# Nanobody substitutions against a Bacteroidota thioesterase-like protein

Target, a fluoroacetyl-CoA-specific thioesterase-like domain-containing protein from Bacteroidota (possibly one domain of it): MIVTAHNTAIAMGSGDLSVFATPAMIALMEKAAMELAAQYCEPGQTTVGTRVNVDHKRATAVGIEVEARAELVSQEGRKLTFRVVATDERGEIGSGEHDRFIVDREKFMSKL

Starting nanobody (VHH): QVQLVESGGGLVQAGGSLRLSCAASGFTDSILAMRWYRQAPGKEREWVAAIIILTGRPYYADSVKGRFTISRDNAKNTVYLQMNSLKPEDTAVYYCNVVTVDLSGDFDDYWGQGTQVTVSA

Predicted complex (target, then binder):
Amino acid sequence: MIVTAHNTAIAMGSGDLSVFATPAMIALMEKAAMELAAQYCEPGQTTVGTRVNVDHKRATAVGIEVEARAELVSQEGRKLTFRVVATDERGEIGSGEHDRFIVDREKFMSKL
Amino acid sequence: QVQLVESGGGLVQAGGSLRLSCAASGFTDSILAMRWYRQAPGKEREWVAAIIILTGRPYYADSVKGRFTISRDNAKNTVYLQMNSLKPEDTAVYYCNVVTVDLSGDFDDYWGQGTQVTVSA
Repeated sequence: MIVTAHNTAIAMGSGDLSVFATPAMIALMEKAAMELAAQYCEPGQTTVGTRVNVDHKRATAVGIEVEARAELVSQEGRKLTFRVVATDERGEIGSGEHDRFIVDREKFMSKL
Repeated sequence: QVQLVESGGGLVQAGGSLRLSCAASGFTDSILAMRWYRQAPGKEREWVAAIIILTGRPYYADSVKGRFTISRDNAKNTVYLQMNSLKPEDTAVYYCNVVTVDLSGDFDDYWGQGTQVTVSA
């Protein structure tokens, strides 16, 4: 994706600079993990995130392309643990871990 | 041992404010959400608000939207309910609830003891 005025820290309220927002980086990482996690779901199942532990190590300007990748590093029952990494053209901008649980879609919604 | 401790209840005049707290400790399963329910005398327990712990995304019952705000402090495993513009109809025992998810993908609910909120006319 390309960093825009809409996903900067100032636009998202996570800071006062026009740079790629930490919550936007986390959303991109979660999207990568969620798409990979979907391959482990049966019909009627989905995944929900329960933990994110990441560092945002380097700022990225508006107009620069950013990408996130996820790698499944362990599965314990219905708990999936991912390594997540975000990069721009100059290399890694952030990385860490993300946990998701495989759950029944309707049962999860009933607990809200 | 799992514990949920509510605090912040009391007596307040209509139009006033109170802030409830719920501190969670002793959980070994992943906490997915924390919720507030209330039960008025002679009524069934009703849902008031919820917050998804990972994202901080809040949800509210229609009867409290715009007046109540749920928030979290993940460092302390504590959730707050800021109640503004209180009405006598808000009088109830307010209960904290924690939803967990286990390794089988199953959910469990845990309940606090409750804290009394009384709003006088």

The site combined a set of strands with a helix near the target's C-terminus. On the strands, the binder's Ser30 and Val101 lay against target Phe101, its Leu54 covered target Gly49 to Val52, and its Leu103 sat by target Glu76 and Lys79. Binder residues from CDR1 and CDR3 met the helix around target Phe108 and Lys111.

Every structure and effect here came from computer prediction, not measurement. Numbering is sequential along each chain rather than by an antibody scheme, and the baseline means the best design up to that point.

## 1. Leu103 to Asp

Changing Leu103 to Asp in CDR3 was predicted to destabilize the complex severely. The leucine had rested against target Glu76 and Lys79, with a backbone hydrogen bond to target Arg78. The mutant had no reliable pose, but a short carboxylate would plausibly lose that packing and repel Glu76.

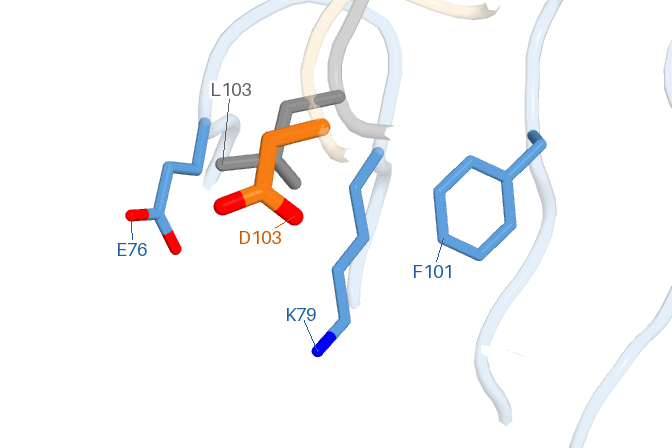
Leu103 to Asp, overlaid on the earlier pose near target Glu76, Lys79 and Phe101, with the old side chain gray, the new one orange and target residues blue. Throughout, dashed lines are the polar contacts of just the one model drawn; the description keeps to bonds found in a majority of the models.

## 2. Leu32 to Val, Arg35 to Lys

Leu32 to Val with Arg35 to Lys, both in CDR1, outperformed the start in silico and became the baseline. Val32 still met target Phe108. Lys35 kept the arginine's hydrogen bond to the backbone of target Lys111 and added packing against target Leu112, as did the binder's Ile52. Slimmer side chains may have let the target's tail settle closer, though neither substitution was tested alone.

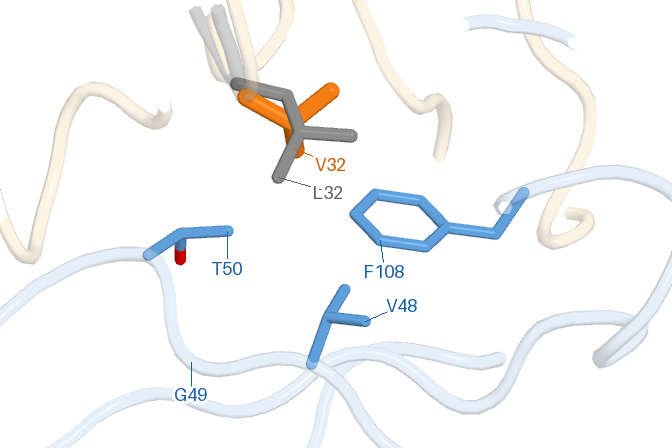
Leu32 to Val beside target Val48, Gly49, Thr50 and Phe108.

## 3. Ala50 to Arg, Gly105 to Lys

Ala50 to Arg in CDR2 plus Gly105 to Lys in CDR3 underperformed badly in silico. Ala50 had made no consistent contact, and Gly105 had only grazed target Arg78, Ile102 and Val103. No dependable pose emerged, so crowding or repulsion from Arg78 remained guesses.

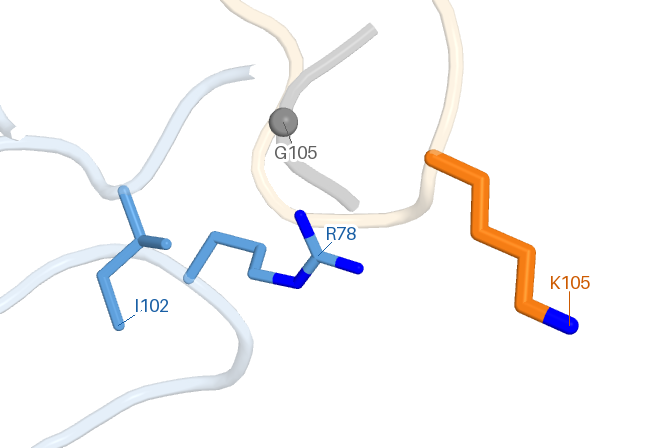
Gly105 to Lys, overlaid on the earlier pose near target Arg78 and Ile102.

## 4. Ala33 to Ile

Ala33 to Ile in CDR1 was predicted to stabilize the complex and was carried forward. Alanine had hardly reached target Leu112, whereas isoleucine nestled against target Phe108, Lys111 and Leu112. The branched hydrocarbon probably filled an underpacked, largely nonpolar spot.

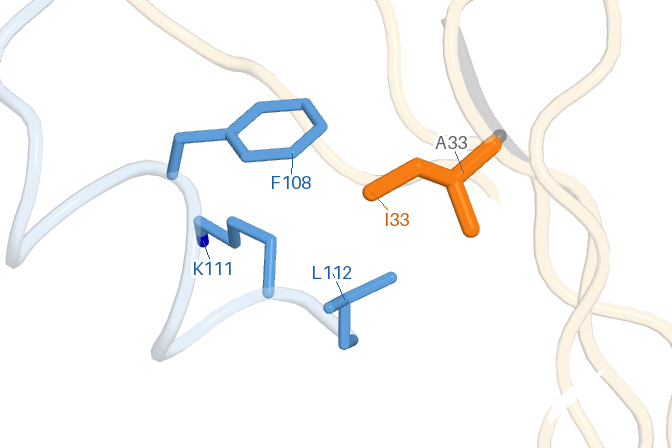
Ala33 to Ile among target Phe108, Lys111 and Leu112.

## 5. Val99 to Glu, Asp109 to Tyr

A large predicted destabilization followed Val99 to Glu and Asp109 to Tyr in CDR3. Both original residues had held target Lys111, the valine by packing and the aspartate by a salt bridge. The mutant could not be placed with confidence, suggesting that moving the negative charge did not replace that arrangement.

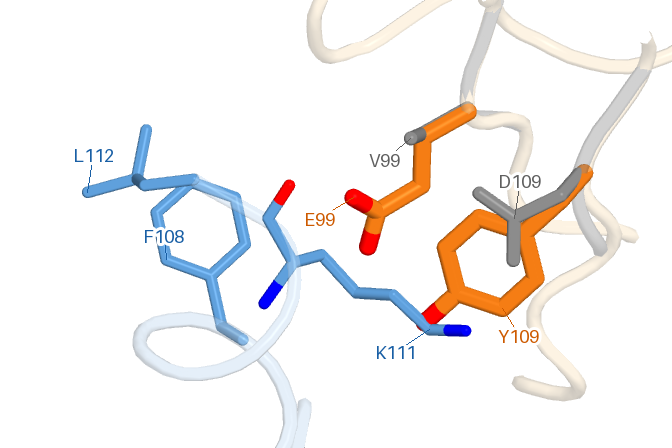
Val99 to Glu and Asp109 to Tyr, overlaid on the earlier pose near target Phe108, Lys111 and Leu112.

## 6. Ser104 to Thr, Phe107 to Val

With Ser104 to Thr and Phe107 to Val in CDR3, the mutant underperformed by a wide margin in silico. Thr104 made a backbone hydrogen bond to target Arg78, which serine had only brushed. Val107 kept target Val103, Phe108 and Lys111 but lost target Lys107.

Elsewhere, the binder's Val101 and Asp109 gained packing, while its Ile33 lost target Lys111 and its Ile52 lost target Leu112. Valine may have been too small to replace the ring, although the pairing left that open.

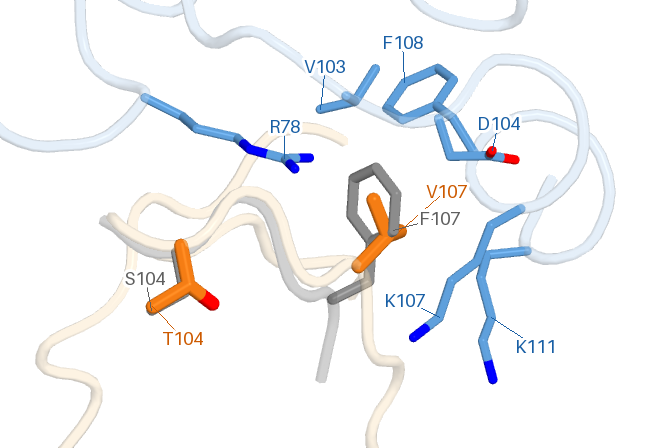
Phe107 to Val and Ser104 to Thr with target Arg78, Val103, Lys107, Phe108 and Lys111.

## 7. Lys35 to Tyr, Ser104 to Ala

Lys35 to Tyr in CDR1 and Ser104 to Ala in CDR3 were together predicted to be strongly destabilizing, and gave no trustworthy pose. Ser104 had been marginal, while Lys35 had engaged target Lys111 and Leu112. A rigid ring might not reproduce lysine's flexible reach to the backbone.

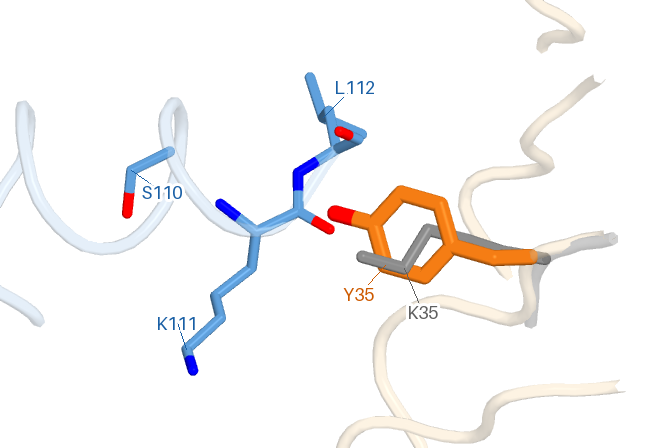
Lys35 to Tyr, overlaid on the earlier pose near target Ser110, Lys111 and Leu112.

## 8. Val101 to Leu, Leu103 to Phe

Enlarging two CDR3 residues, Val101 to Leu and Leu103 to Phe, made the design underperform heavily in silico. Leu101 kept target Phe101 and added target Val103, and Phe103 retained the leucine's contacts. However, the binder's Val32 lost target Phe108, so the extra bulk may have shifted the fit.

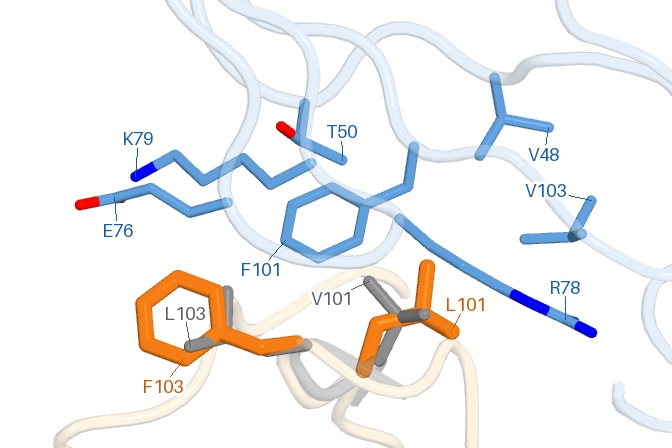
Val101 to Leu and Leu103 to Phe with target Glu76, Arg78, Lys79, Phe101 and Val103.

## 9. Ile33 to Tyr

On its own, Ile33 to Tyr was predicted to destabilize the complex greatly. Tyrosine touched the same target residues, Phe108, Lys111 and Leu112, but the binder's Ile52 lost Leu112. A spot that suited isoleucine better than alanine apparently had little room for a ring.

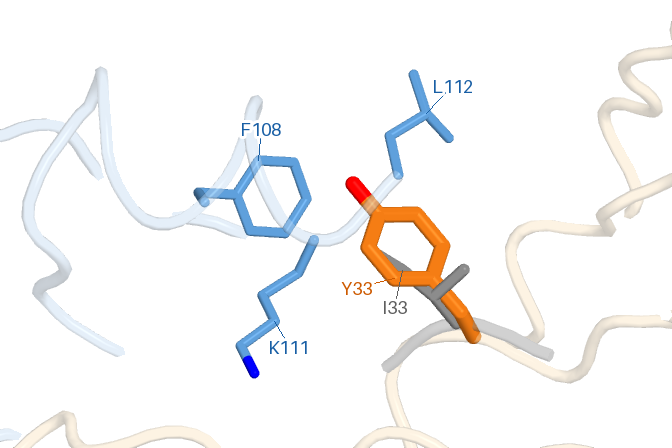
Ile33 to Tyr against target Phe108, Lys111 and Leu112.

## 10. Ile33 to Gln, Leu54 to Gln

Ile33 to Gln in CDR1 with Leu54 to Gln in CDR2 fell far below the baseline in silico. Gln33 kept its neighbors and added hydrogen bonds to the backbone of target Phe108 and Leu112. Gln54 gave up target Thr50, Arg51 and Val52, lying instead against target Glu30, Val48 and Gly49 and bonding to Glu30 and the Gly49 backbone. The new bonds probably did not repay the cost of burying polar amides.

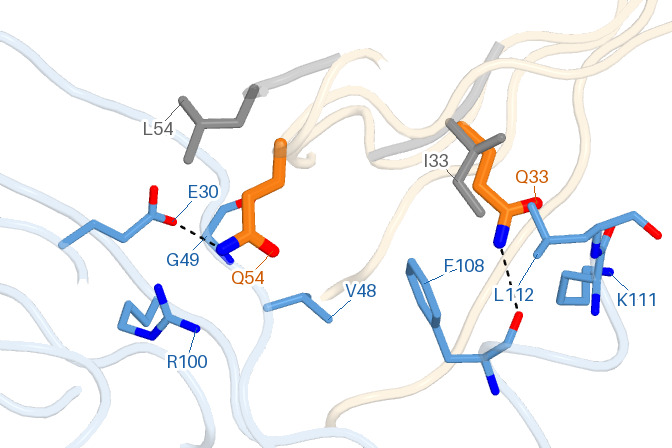
Ile33 to Gln and Leu54 to Gln with target Glu30, Val48, Gly49, Phe108, Lys111 and Leu112.

## 11. Ile33 to Tyr, Ser104 to Glu

Pairing Ile33 to Tyr with Ser104 to Glu brought a steep drop in predicted stability. Glu104 gained a backbone hydrogen bond to target Arg78. Tyr33 kept isoleucine's partners, but the binder's Ile52 again lost target Leu112. Tyrosine alone had already done poorly, and glutamate did not rescue it.

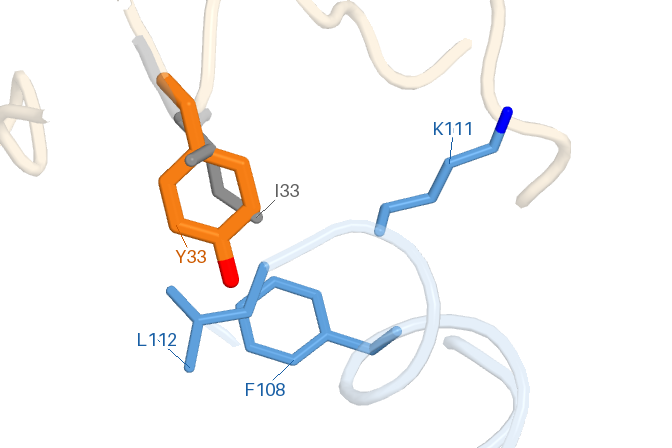
Ile33 to Tyr beside target Phe108, Lys111 and Leu112.

## 12. Gly105 to Asp

Gly105 to Asp in CDR3 underperformed sharply in silico. Aspartate packed against target Arg78 and formed a salt bridge with it, and the binder's Asp106 gained another with target Lys107. These contacts did not explain the loss; the loop may need a backbone shape that favors glycine.

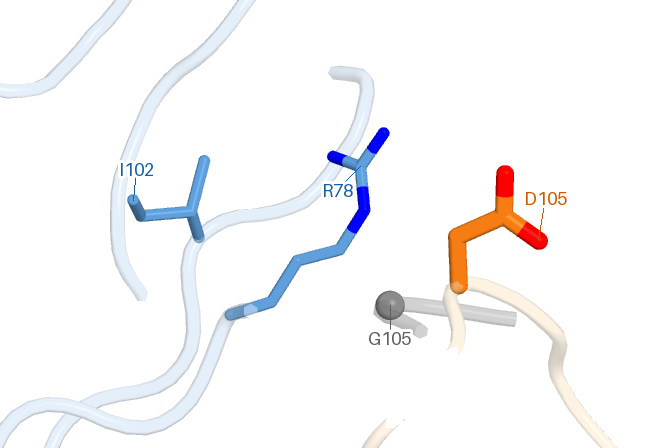
Gly105 to Asp near target Arg78 and Ile102.

## 13. Ser30 to His, Ile33 to Leu

The CDR1 pair Ser30 to His and Ile33 to Leu was predicted to destabilize the complex substantially. Histidine kept serine's partners, target Thr50 and Phe101. Leu33 lost target Phe108, and the binder's Ile52 lost target Leu112. Altered branching at 33, added bulk at 30, or both may have loosened the fit.

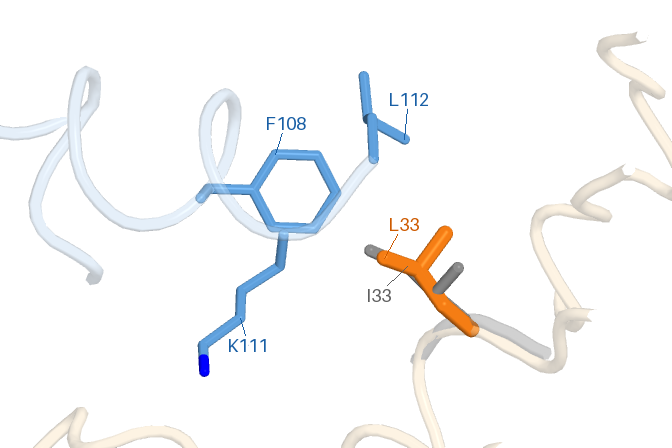
Ile33 to Leu with target Phe108, Lys111 and Leu112.

## 14. Ile33 to Leu, Leu103 to Phe

Combined, Ile33 to Leu and Leu103 to Phe underperformed in silico, though less severely than either had with its earlier partner. Both positions kept their contacts, including target Phe108 for Leu33, while the binder's Ile52 lost target Leu112. The milder loss hinted that His30 and Leu101 had contributed to the larger ones in mutants 13 and 8.

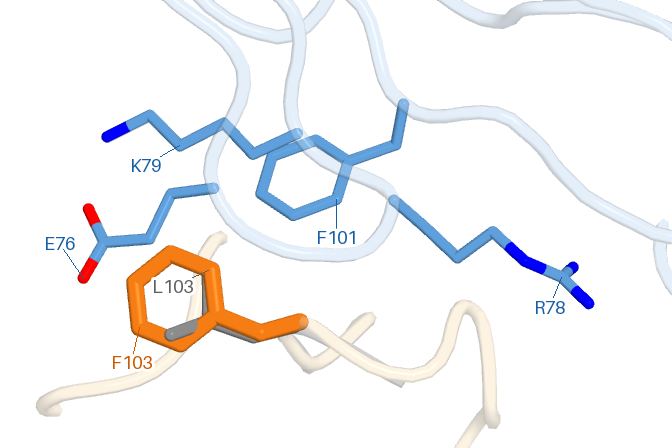
Leu103 to Phe near target Glu76, Arg78, Lys79 and Phe101.

## 15. Phe107 to Asn

Phe107 to Asn alone was predicted to destabilize the complex drastically, leaving no credible pose. The CDR3 ring had spanned target Val103, Lys107, Phe108 and Lys111. Together with the valine mutant, this suggested a need for a large hydrophobic surface here.

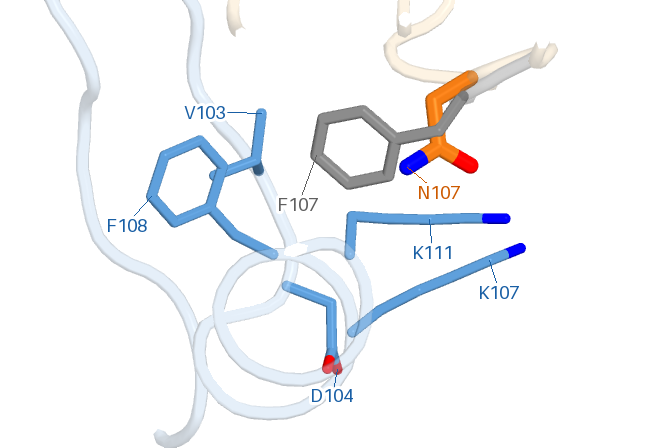
Phe107 to Asn, overlaid on the earlier pose near target Val103, Lys107, Phe108 and Lys111.

## 16. Ser30 to Arg, Leu54 to Ser

The mutant carrying Ser30 to Arg and Leu54 to Ser greatly underperformed in silico. Arg30 kept target Thr50 and Phe101 but brought its positive charge up against target Arg51. Ser54 hydrogen-bonded to the backbone of target Gly49 and lost the rest of leucine's stretch of strand. Repulsion and lost packing were both plausible causes.

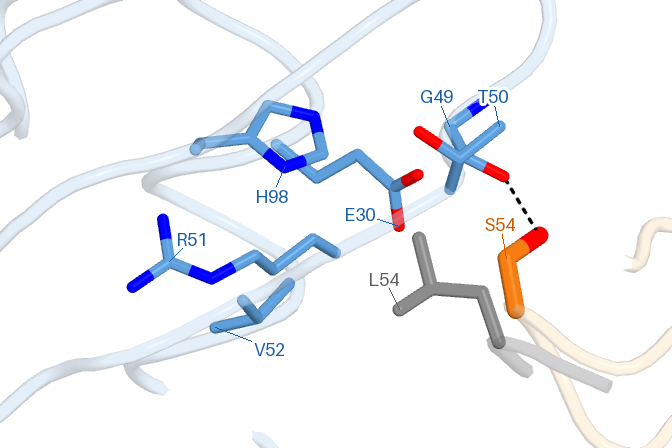
Leu54 to Ser with target Glu30, Gly49, Thr50, Arg51 and Val52.

## 17. Ala50 to Gly, Gly105 to Pro

Ala50 to Gly with Gly105 to Pro produced a major predicted destabilization, and the pose became uncertain. Neither binder position had made much contact, so the cause may have been internal: glycine can loosen a strand, and proline would restrict the CDR3 backbone.

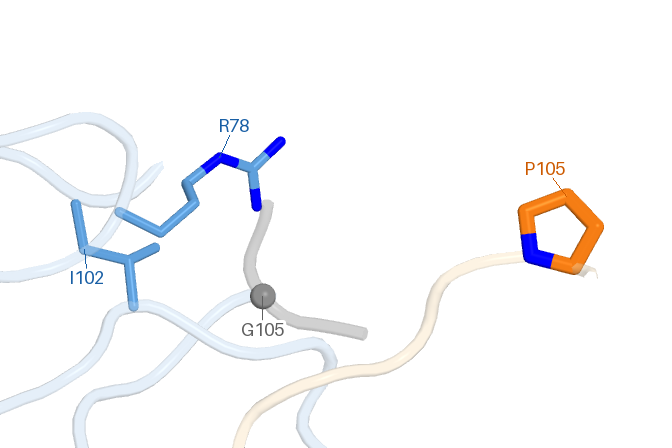
Gly105 to Pro, overlaid on the earlier pose near target Arg78 and Ile102.

## 18. Lys35 to Asn, Ile52 to Val

Shortening Lys35 to Asn in CDR1 and Ile52 to Val in CDR2 was predicted to destabilize the complex considerably. Asn35 still bonded to the backbone of target Lys111 but no longer reached target Leu112, and the binder's Val52 traded Leu112 for target Phe108. Leaving Leu112 less covered may have been the cost.

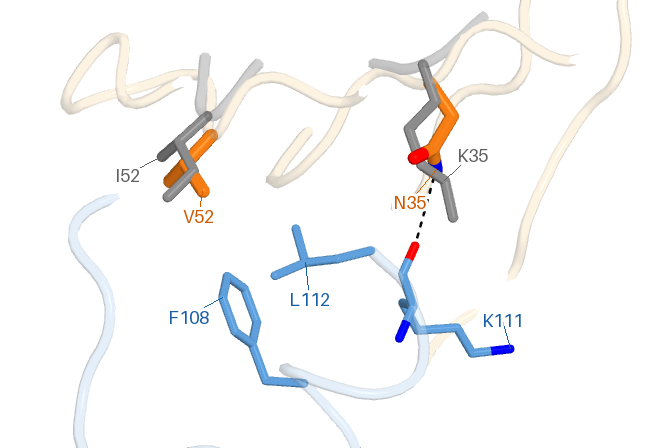
Lys35 to Asn and Ile52 to Val with target Phe108, Lys111 and Leu112.

## 19. Ser30 to Pro, Ile53 to Ala

Ser30 to Pro in CDR1 with Ile53 to Ala in CDR2 outperformed the baseline in silico and was kept. Proline lay against target Thr50 and Phe101, as serine had, and position 53 made no lasting contact before or after. The contacts at these positions did not explain the gain. Proline may have stiffened CDR1, but its effect was not separated from alanine's.

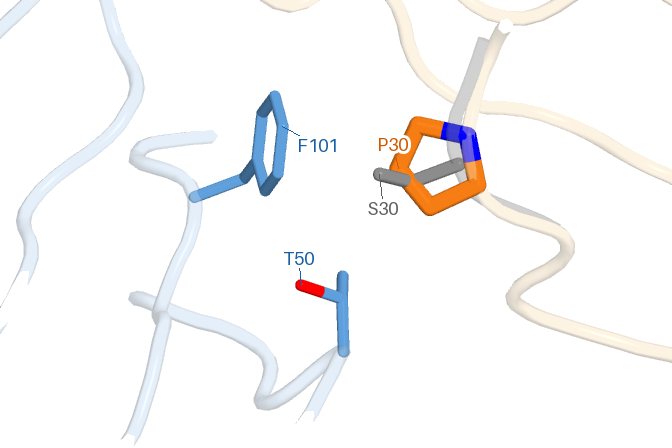
Ser30 to Pro against target Thr50 and Phe101.

## What this target wants from a binder

Mutant 19 was the best design, with a confidently modelled interface, and far outperformed the start in silico. It carried Ser30 to Pro, Leu32 to Val, Ala33 to Ile, Arg35 to Lys and Ile53 to Ala.

Final sequence: QVQLVESGGGLVQAGGSLRLSCAASGFTDPIVIMKWYRQAPGKEREWVAAIIALTGRPYYADSVKGRFTISRDNAKNTVYLQMNSLKPEDTAVYYCNVVTVDLSGDFDDYWGQGTQVTVSA

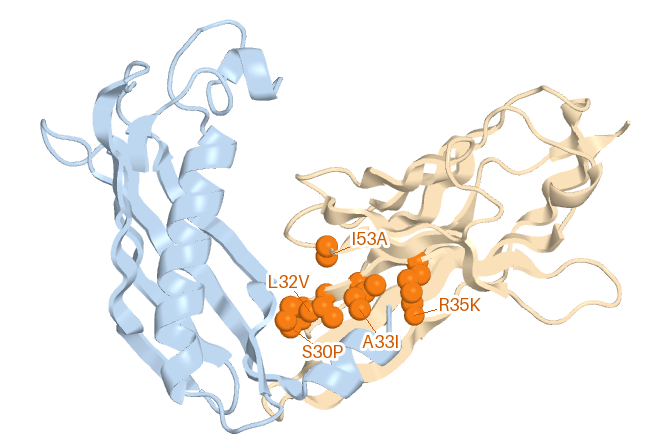
The final complex, with the target pale blue, the binder pale orange and side chains that differ from the start as orange spheres.

Around target Phe108, Lys111 and Leu112, the predictions favored closely fitted hydrophobic residues, with the clearest evidence for the binder's Ile33 and Phe107. Its Val32 and Ile52 met Phe108 in the final model, while its Lys35 and Tyr59 also covered Leu112. Target Lys111 was held by a backbone hydrogen bond from Lys35, packing from Val99 and a salt bridge from Asp109.

On the strands, the predictions favored a compact Pro30 and Val101 against target Phe101, Leu54 along target Gly49 to Val52, and Leu103 by target Glu76 and Lys79. Most of these preferences rested on paired substitutions and were less certain.

The predictions argued against tyrosine at binder position 33, a small polar residue at 107, aspartate at 103 and replacing Gly105. They also gave no support to trading hydrophobic fit for extra hydrogen bonds or salt bridges, since several mutants gained such bonds and still fared far worse.